Scientist: The surface this nanobody covers spans strands, a helix and nearby loops of a bacterial ubiquitin-like domain-containing protein.

The target is: MPKINVTIIDATGNKEQEAALPDDAPISRIMEVLLPKMKMPLTGPDNEPLSYKFHHKASGRQLKDSQTLSEAGVKEGDVLRLHPEITAG

The starting binder, numbered sequentially rather than by an antibody scheme, is: QVQLQESGGGLVQAGGSLRLSCAASGSIDSGYVMGWYRQAPGKQRELVAVIFLSVTYYADSVKGRFTISRDNAKNTVYLQMDSLRPEDTAVYYCNADDILKVGEEYWGQGTQVTVSS

Modelled complex:
């Protein structure tokens, strides 16, 4: 599968991580791997569950987990921000 | 520090089947895109198939004939090659590439597949 080089920024903007991500895998599957490898917290301050979304800097859009990076229009060298969200529960 | 060891190559008649295995050892995890490339004499190495988690990708020349699979418990990737043709003759290399360690990729030493007409 083709890979696309991106820069991943955590929610604070303090950490930048270069990655070569499969561009035809669902974002949900990429997140399954990415979050543990980047040691991202899975619970918030009150132990509420967190999930993460990609925010695509170039388009200004939050990407859907069911999309691939290719379907979302992510291009070589783009910036993706990890945005935590409280999971409904 | 990942080591890859291919096995399962050999001589087979056209129309036959082979199954290649790639055993991975060292610091490998599910964050690797793993797969198979091949190189025939005098030709450039070409992608055959890759797998990330359960998502697969195949070169057009092998779609419908080859199947890649992964056994995470054994850290092993397989290439099932069916309906083999003489043009599939090549050295097959296993590859592993971590999505977060850009530029760090690992290769096996290769296994020869020879398909006689």
């Amino acid at each position: 599968m083709p890979k696309i080089n991106v820069t991943i920024i955590d929610a604070t903007g303090n950490k930048e991580q270069e990655a070569a991500l499969p561009d035809d895998a669902p974002i949900s599957r990429i997140m399954e791997v990415l979050l543990p490898k980047m040691k991202m917290p899975l619970t918030g301050p009150d132990n509420e569950p967190l999930s993460y979304k990609f925010h695509h800097k170039a388009s200004g859009r939050q990407l859907k987990d069911s999309q691939t990076l290719s379907e979302a229009g992510v291009k070589e060298g783009d910036v993706l921000r990890l945005h935590p969200e409280i999971t409904a529960g | 520090q990942v080591q890859l060891q291919e096995s399962g190559g050999g001589l087979v008649q056209a129309g036959g089947s082979l199954r290649l295995s790639c055993a991975a050892s060292g610091s490998i995890d599910s964050g690797y895109v793993m797969g198979w490339y091949r190189q025939a004499p005098g030709k450039q190495r070409e992608l055959v198939a890759v797998i990330f988690l359960s998502v697969t990708y195949y070169a057009d020349s092998v779609k419908g004939r080859f199947t890649i699979s992964r056994d995470n418990a054994k850290n092993t990737v397989y290439l099932q090659m069916d309906s083999l043709r003489p043009e599939d003759t090549a050295v097959y290399y296993c590859n592993a590439d971590d999505i977060l360690k850009v530029g760090e990729e690992y290769w096996g030493q290769g296994t020869q597949v020879t398909v006689s007409s």

How are edits to the binder judged?

Colleague: Each variant is compared with the current lead. Structures and outcomes are computed, not measured, with effects inferred from how a model scores the predicted interface.

Scientist: What do I51T, F52Y and L100E do?

Colleague: In CDR2, Ile51 grazes target Met1, while Phe52 rests on target Met1, Pro22, Ile30 and Val33. CDR3's Leu100 contacts target Gln17, Ala19, Leu34 and Lys37. The variant is predicted to diminish binding sharply. No reliable pose emerges, though added polarity may suit these greasy contacts poorly.

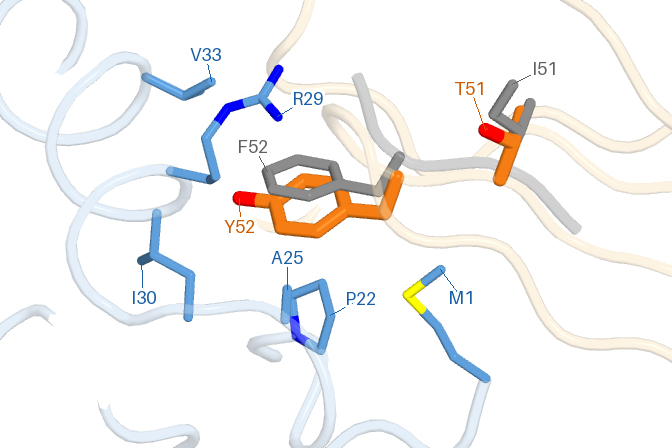
F52Y and I51T are overlaid on the earlier pose near target Met1, Pro22 and Val33, with old side chains gray, new ones orange and target residues blue. Dashes in these pictures mark polar contacts in a single prediction; the text follows the consensus of the predictions, so the two can differ.

Scientist: And F52L, T56D and Y57K?

Colleague: Besides Phe52, these replace CDR2's Thr56, which brushes target Met1, and Tyr57, which covers target Met1 and Pro2. The result is far inferior by the score, with no dependable pose to explain why.

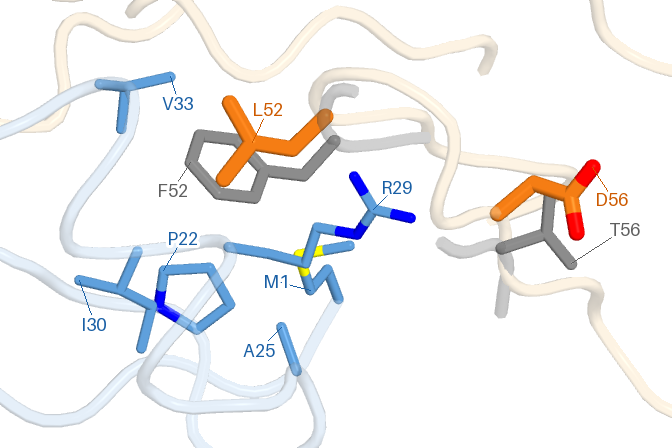
F52L and T56D appear near target Met1, Pro22 and Ile30.

Scientist: What about S54T with L100N?

Colleague: Binder Ser54 hydrogen-bonds to target Arg29, and binder Leu100 lies between strand and helix. Affinity is expected to fall greatly. The pose is uncertain, but asparagine may replace leucine's nonpolar packing poorly.

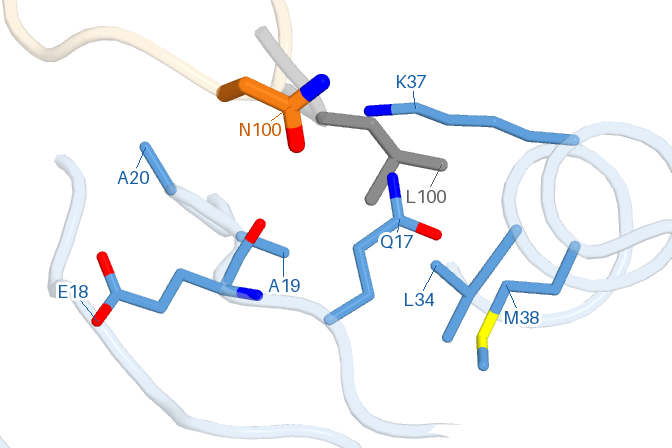
L100N is shown with target Gln17, Leu34 and Lys37.

Scientist: L53W with L100Y?

Colleague: Binder Leu53 leans on target Arg29 and Val33, along the helix that binder Leu100 also touches. A large loss of binding is predicted. The rings may be too bulky, though there is no trustworthy pose to check.

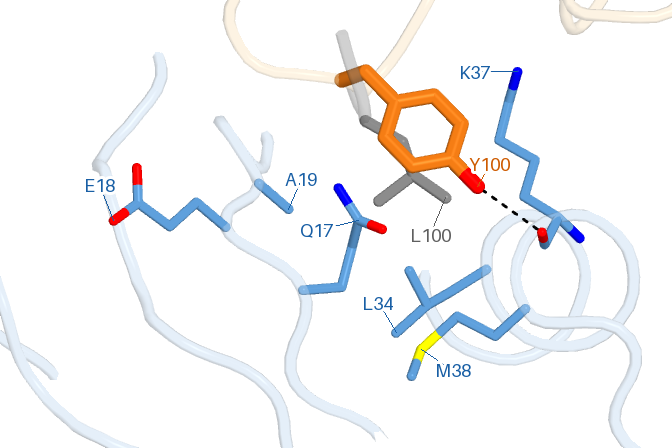
L100Y appears beside target Gln17, Leu34 and Met38.

Scientist: How about V55I and I99M?

Colleague: Binder Val55 touches target Met1 and Ala25. CDR3's Ile99 pairs backbones with target Ala20 and contacts Leu21. These edits are predicted to boost binding, and both enter the current lead. Binder Ile55 adds target Arg29, binder Met99 reaches target Val33 and Leu34, and binder Phe52 gains contacts too. Fuller packing probably helps, though neither edit is isolated.

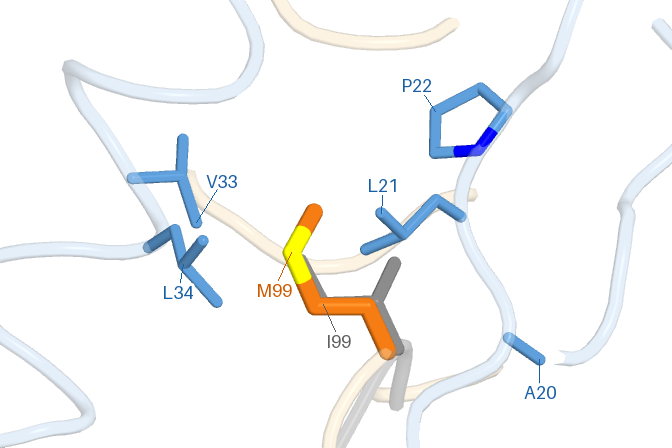
I99M is shown among target Leu21, Val33 and Leu34.

Scientist: Then V50D, F52L and M99I?

Colleague: Binder Val50 grazes target Met1, while binder Phe52 and Met99 both reach the helix. By the score, this variant is far inferior. Its placement is unreliable, leaving the cause open.

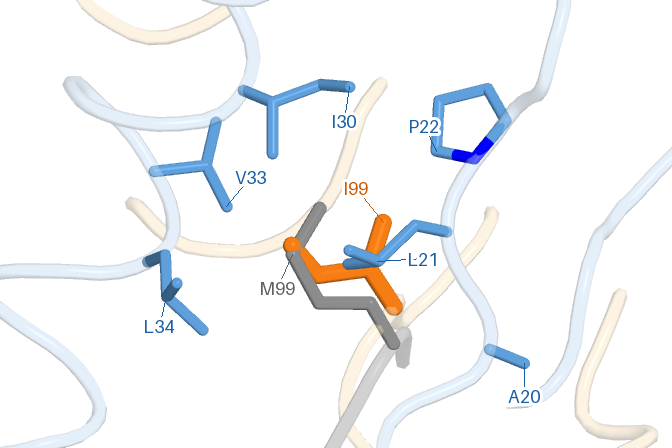
M99I appears near target Leu21, Ile30 and Leu34.

Scientist: What about S54R with M99I?

Colleague: Binder Ser54 now only skims target Arg29, and binder Met99 spans target Leu21, Val33 and Leu34. The pair is expected to reduce affinity greatly. The new arginine sits near target Arg29 and the isoleucine loses the helix, suggesting repulsion plus thinner packing.

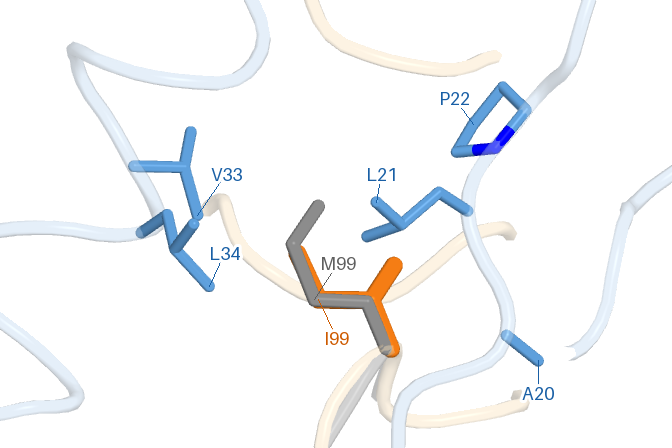
M99I is shown with target Leu21, Val33 and Leu34.

Scientist: And V33I, I55V and M99I?

Colleague: The binder's own Val33, in CDR1, brushes target Pro22, while its Ile55 and Met99 reach the helix. This is inferior by the score. Binder Ile33 gains packing on target Lys3 and Pro22, but both reversions surrender helix contacts, which may outweigh that.

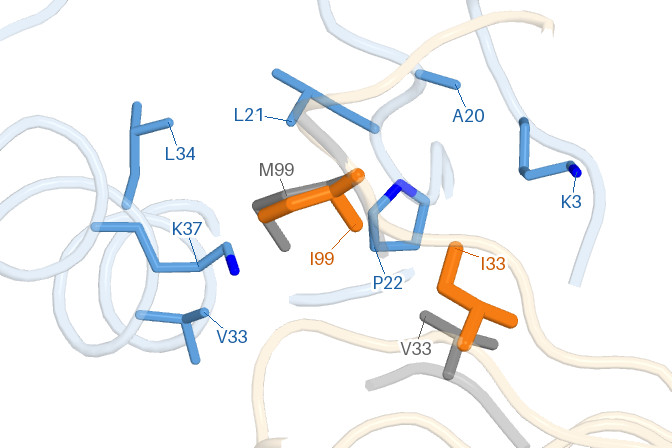
M99I and V33I appear with target Lys3, Pro22 and Leu34.

Scientist: What does S54R do alone?

Colleague: Replacing the serine that skims target Arg29 is predicted to diminish binding. The arginine finds no steady partner, perhaps because of that nearby positive charge. The loss is milder than with M99I, suggesting methionine helps in this background.

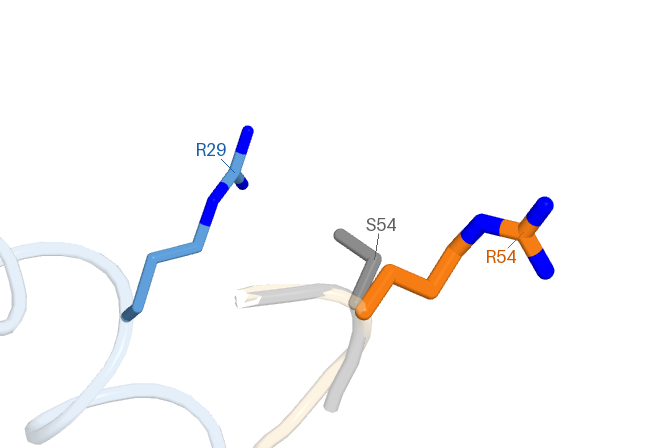
S54R is shown beside target Arg29.

Scientist: F52V, M99I and L100Y?

Colleague: All three original side chains lie against the target helix, with binder Phe52 also covering target Met1, Pro22 and Ala25. Expected affinity drops steeply. No credible pose results, so disrupted hydrophobic packing is only a guess.

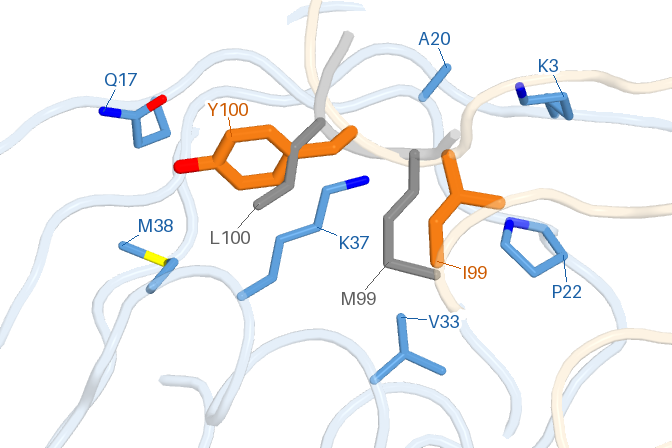
L100Y and M99I appear near target Gln17, Ala20 and Lys37.

Scientist: How do Y57K and E104P fare?

Colleague: Binder Tyr57 covers target Met1 and Pro2, whereas CDR3's Glu104 has no steady contact. The variant is far inferior by the score. Although the lysine forms a salt bridge with target Asp24, binder Val102 loses target Glu18 and Ala19. Proline might distort CDR3, but either edit could be responsible.

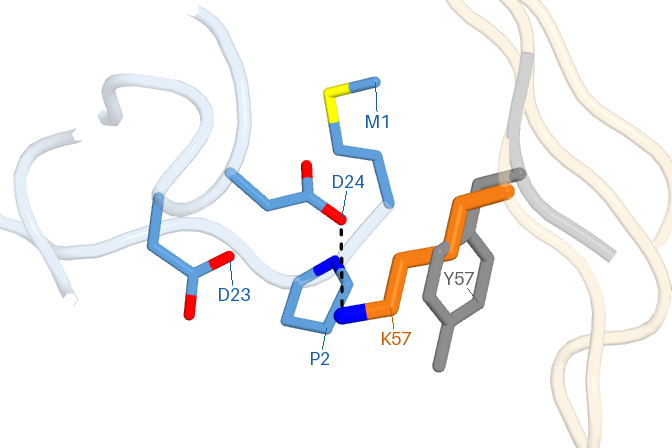
Y57K is shown with target Met1, Pro2 and Asp24.

Scientist: And S54K, T56R and L100K?

Colleague: Binder Ser54 and Thr56 lightly touch target Arg29 and Met1 respectively, and binder Leu100 meets target Gln17, Leu34 and Lys37. Predicted binding diminishes severely. The pose is unresolved, but target Arg29 and Lys37 could repel the added positive charges.

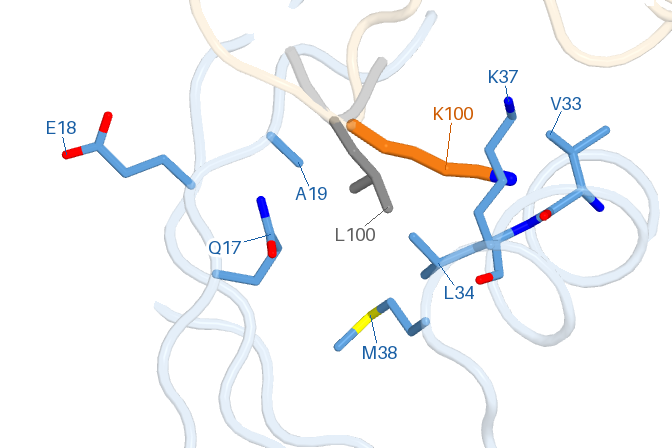
L100K is overlaid on the earlier pose near target Gln17, Leu34 and Lys37.

Scientist: What about V50D alone?

Colleague: The valine scarcely reaches target Met1. This edit is expected to reduce affinity. The aspartate pairs with target Arg29 and the pose shifts: binder Asp29 loses its salt bridge to target Lys37, and binder Phe52 leaves target Met1 and Pro22. Here, the new pairing seems to cost more than it brings.

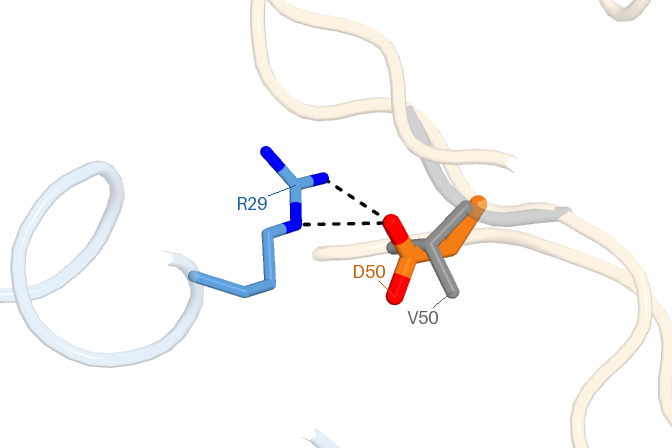
V50D appears near target Arg29, with the old binder overlaid on the new pose.

Scientist: And I55Y?

Colleague: Binder Ile55 contacts target Met1, Ala25 and Arg29. Tyrosine is superior by the score and joins the current lead. It lies across target Ala25, Pro26 and Arg29, plausibly because a flat ring suits proline and arginine surfaces. Binder Tyr37 and Leu47 pick up target Met1, although binder Phe52 loses target Met1, Pro22 and Ile30.

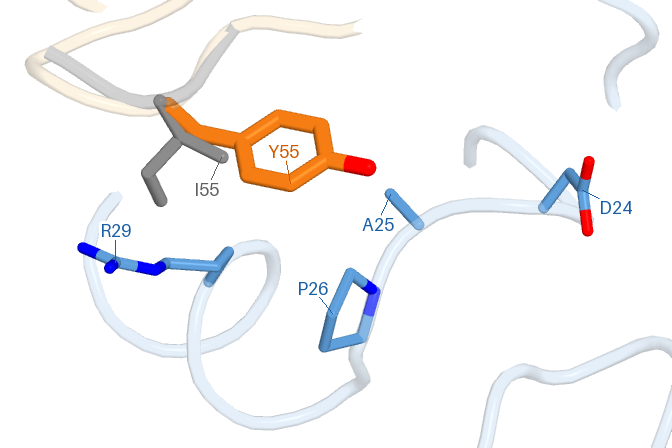
I55Y appears near target Ala25, Pro26 and Arg29, with the old binder overlaid on the new pose.

Scientist: What follows from D29Y, L53R and D97E?

Colleague: Binder Asp29 and Asp97 form salt bridges with target Lys37 and Lys3 respectively, and binder Leu53 touches target Glu32 and Val33. Much weaker binding is predicted. The glutamate keeps its bridge and the arginine gains one to target Glu32, but binder Tyr29 finds no partner and Tyr55 leaves target Pro26 and Arg29. Those losses may dominate.

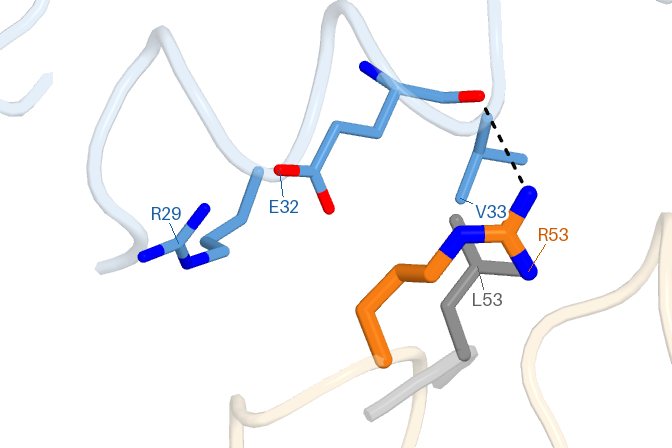
L53R is shown with target Arg29, Glu32 and Val33.

Scientist: F52L by itself?

Colleague: Binder Phe52 now rests on target Ala25, Arg29 and Val33. Leucine is expected to reduce affinity greatly. Of those contacts it keeps only Val33, suggesting that the ring's breadth matters beyond simple hydrophobicity.

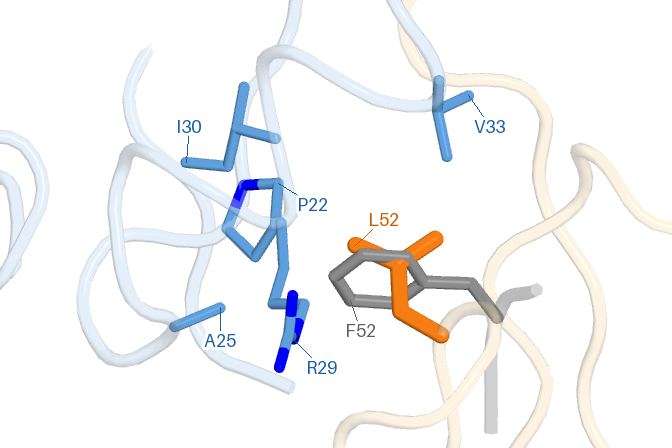
F52L appears among target Ala25, Arg29 and Val33.

Scientist: How about L53N, S54T and M99F?

Colleague: Binder Leu53 touches target Glu32 and Val33, binder Ser54 bonds to target Arg29, and binder Met99 contacts target Leu21, Pro22, Val33 and Leu34. The variant is about level by the score, so the current lead stays. Asparagine hydrogen-bonds to target Glu32, threonine to Arg29, and phenylalanine adds Ile30, while binder Leu100 loses target Leu34. Gains and losses may cancel.

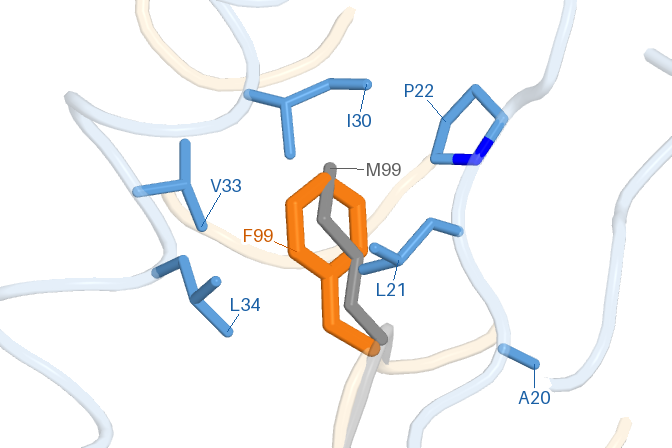
M99F is shown among target Leu21, Ile30 and Leu34.

Scientist: And V50D, Y57H and M99I?

Colleague: Binder Val50 grazes target Met1, binder Tyr57 rests on it, and binder Met99 spans strand and helix. Together the edits are expected to enhance affinity, and all three are kept. The aspartate hydrogen-bonds to target Met1's backbone, the histidine stays against that residue, and binder Val33 and Phe52 join them. The isoleucine keeps its backbone pairing but loses the helix. Since V50D alone was unfavorable earlier, its effect probably depends on neighbors such as binder Tyr55 or His57.

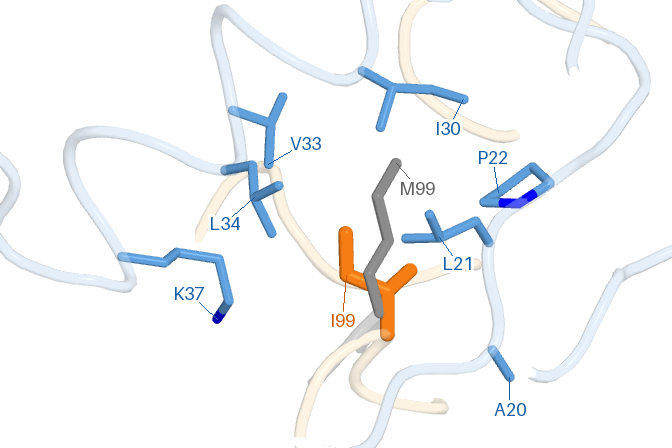
M99I appears with target Ala20, Leu21 and Pro22.

Scientist: What about S30R, L53Y and L100V?

Colleague: CDR1's Ser30 brushes target Val33, binder Leu53 meets target Arg29 and Val33, and binder Leu100 contacts target Gln17, Leu34 and Lys37. This variant is far inferior by the score. Those contacts persist, and the tyrosine adds a hydrogen bond to target Glu32, so the contacts do not explain the loss.

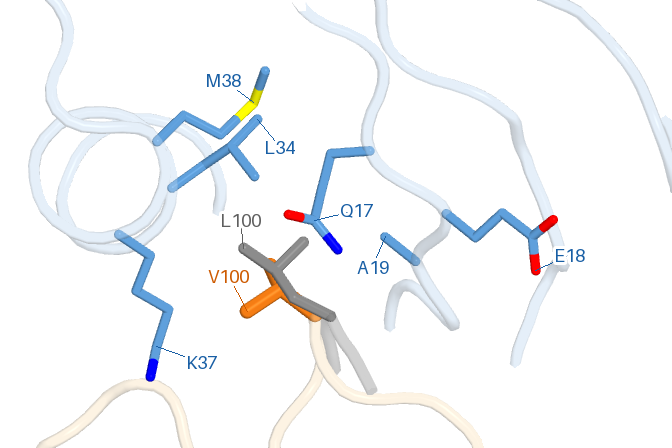
L100V is shown beside target Gln17, Leu34 and Lys37.

Scientist: Which design is best overall?

Colleague: The one carrying V50D, V55Y and Y57H relative to the start. It is far superior to the start by the score, with a confidently predicted interface.

Its sequence is: QVQLQESGGGLVQAGGSLRLSCAASGSIDSGYVMGWYRQAPGKQRELVADIFLSYTHYADSVKGRFTISRDNAKNTVYLQMDSLRPEDTAVYYCNADDILKVGEEYWGQGTQVTVSS

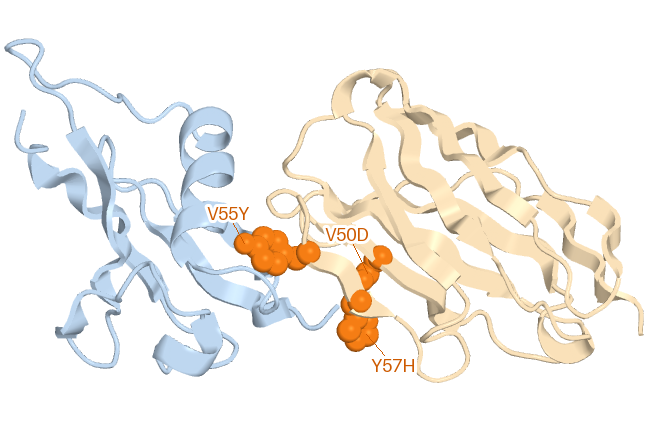
The final complex shows the target in pale blue and the binder in pale orange, with side chains changed from the start as orange spheres.

Scientist: So what does this target want from a binder?

Colleague: The predictions favor binder Phe52 and Tyr55 as aromatic cover for the target's Pro22 to Arg29 stretch, with binder Asp50 and His57 together around target Met1. In CDR3, they favor a hydrophobic residue at 99, pairing backbones with target Ala20, and leucine at 100, although that is only ever replaced alongside other edits. Binder Asp29, Asp97 and Asp98 supply acids for target Lys37 and Lys3. The predictions disfavor shrinking binder Phe52, placing positive charge at binder position 54 near target Arg29, and gaining a salt bridge at the expense of existing packing.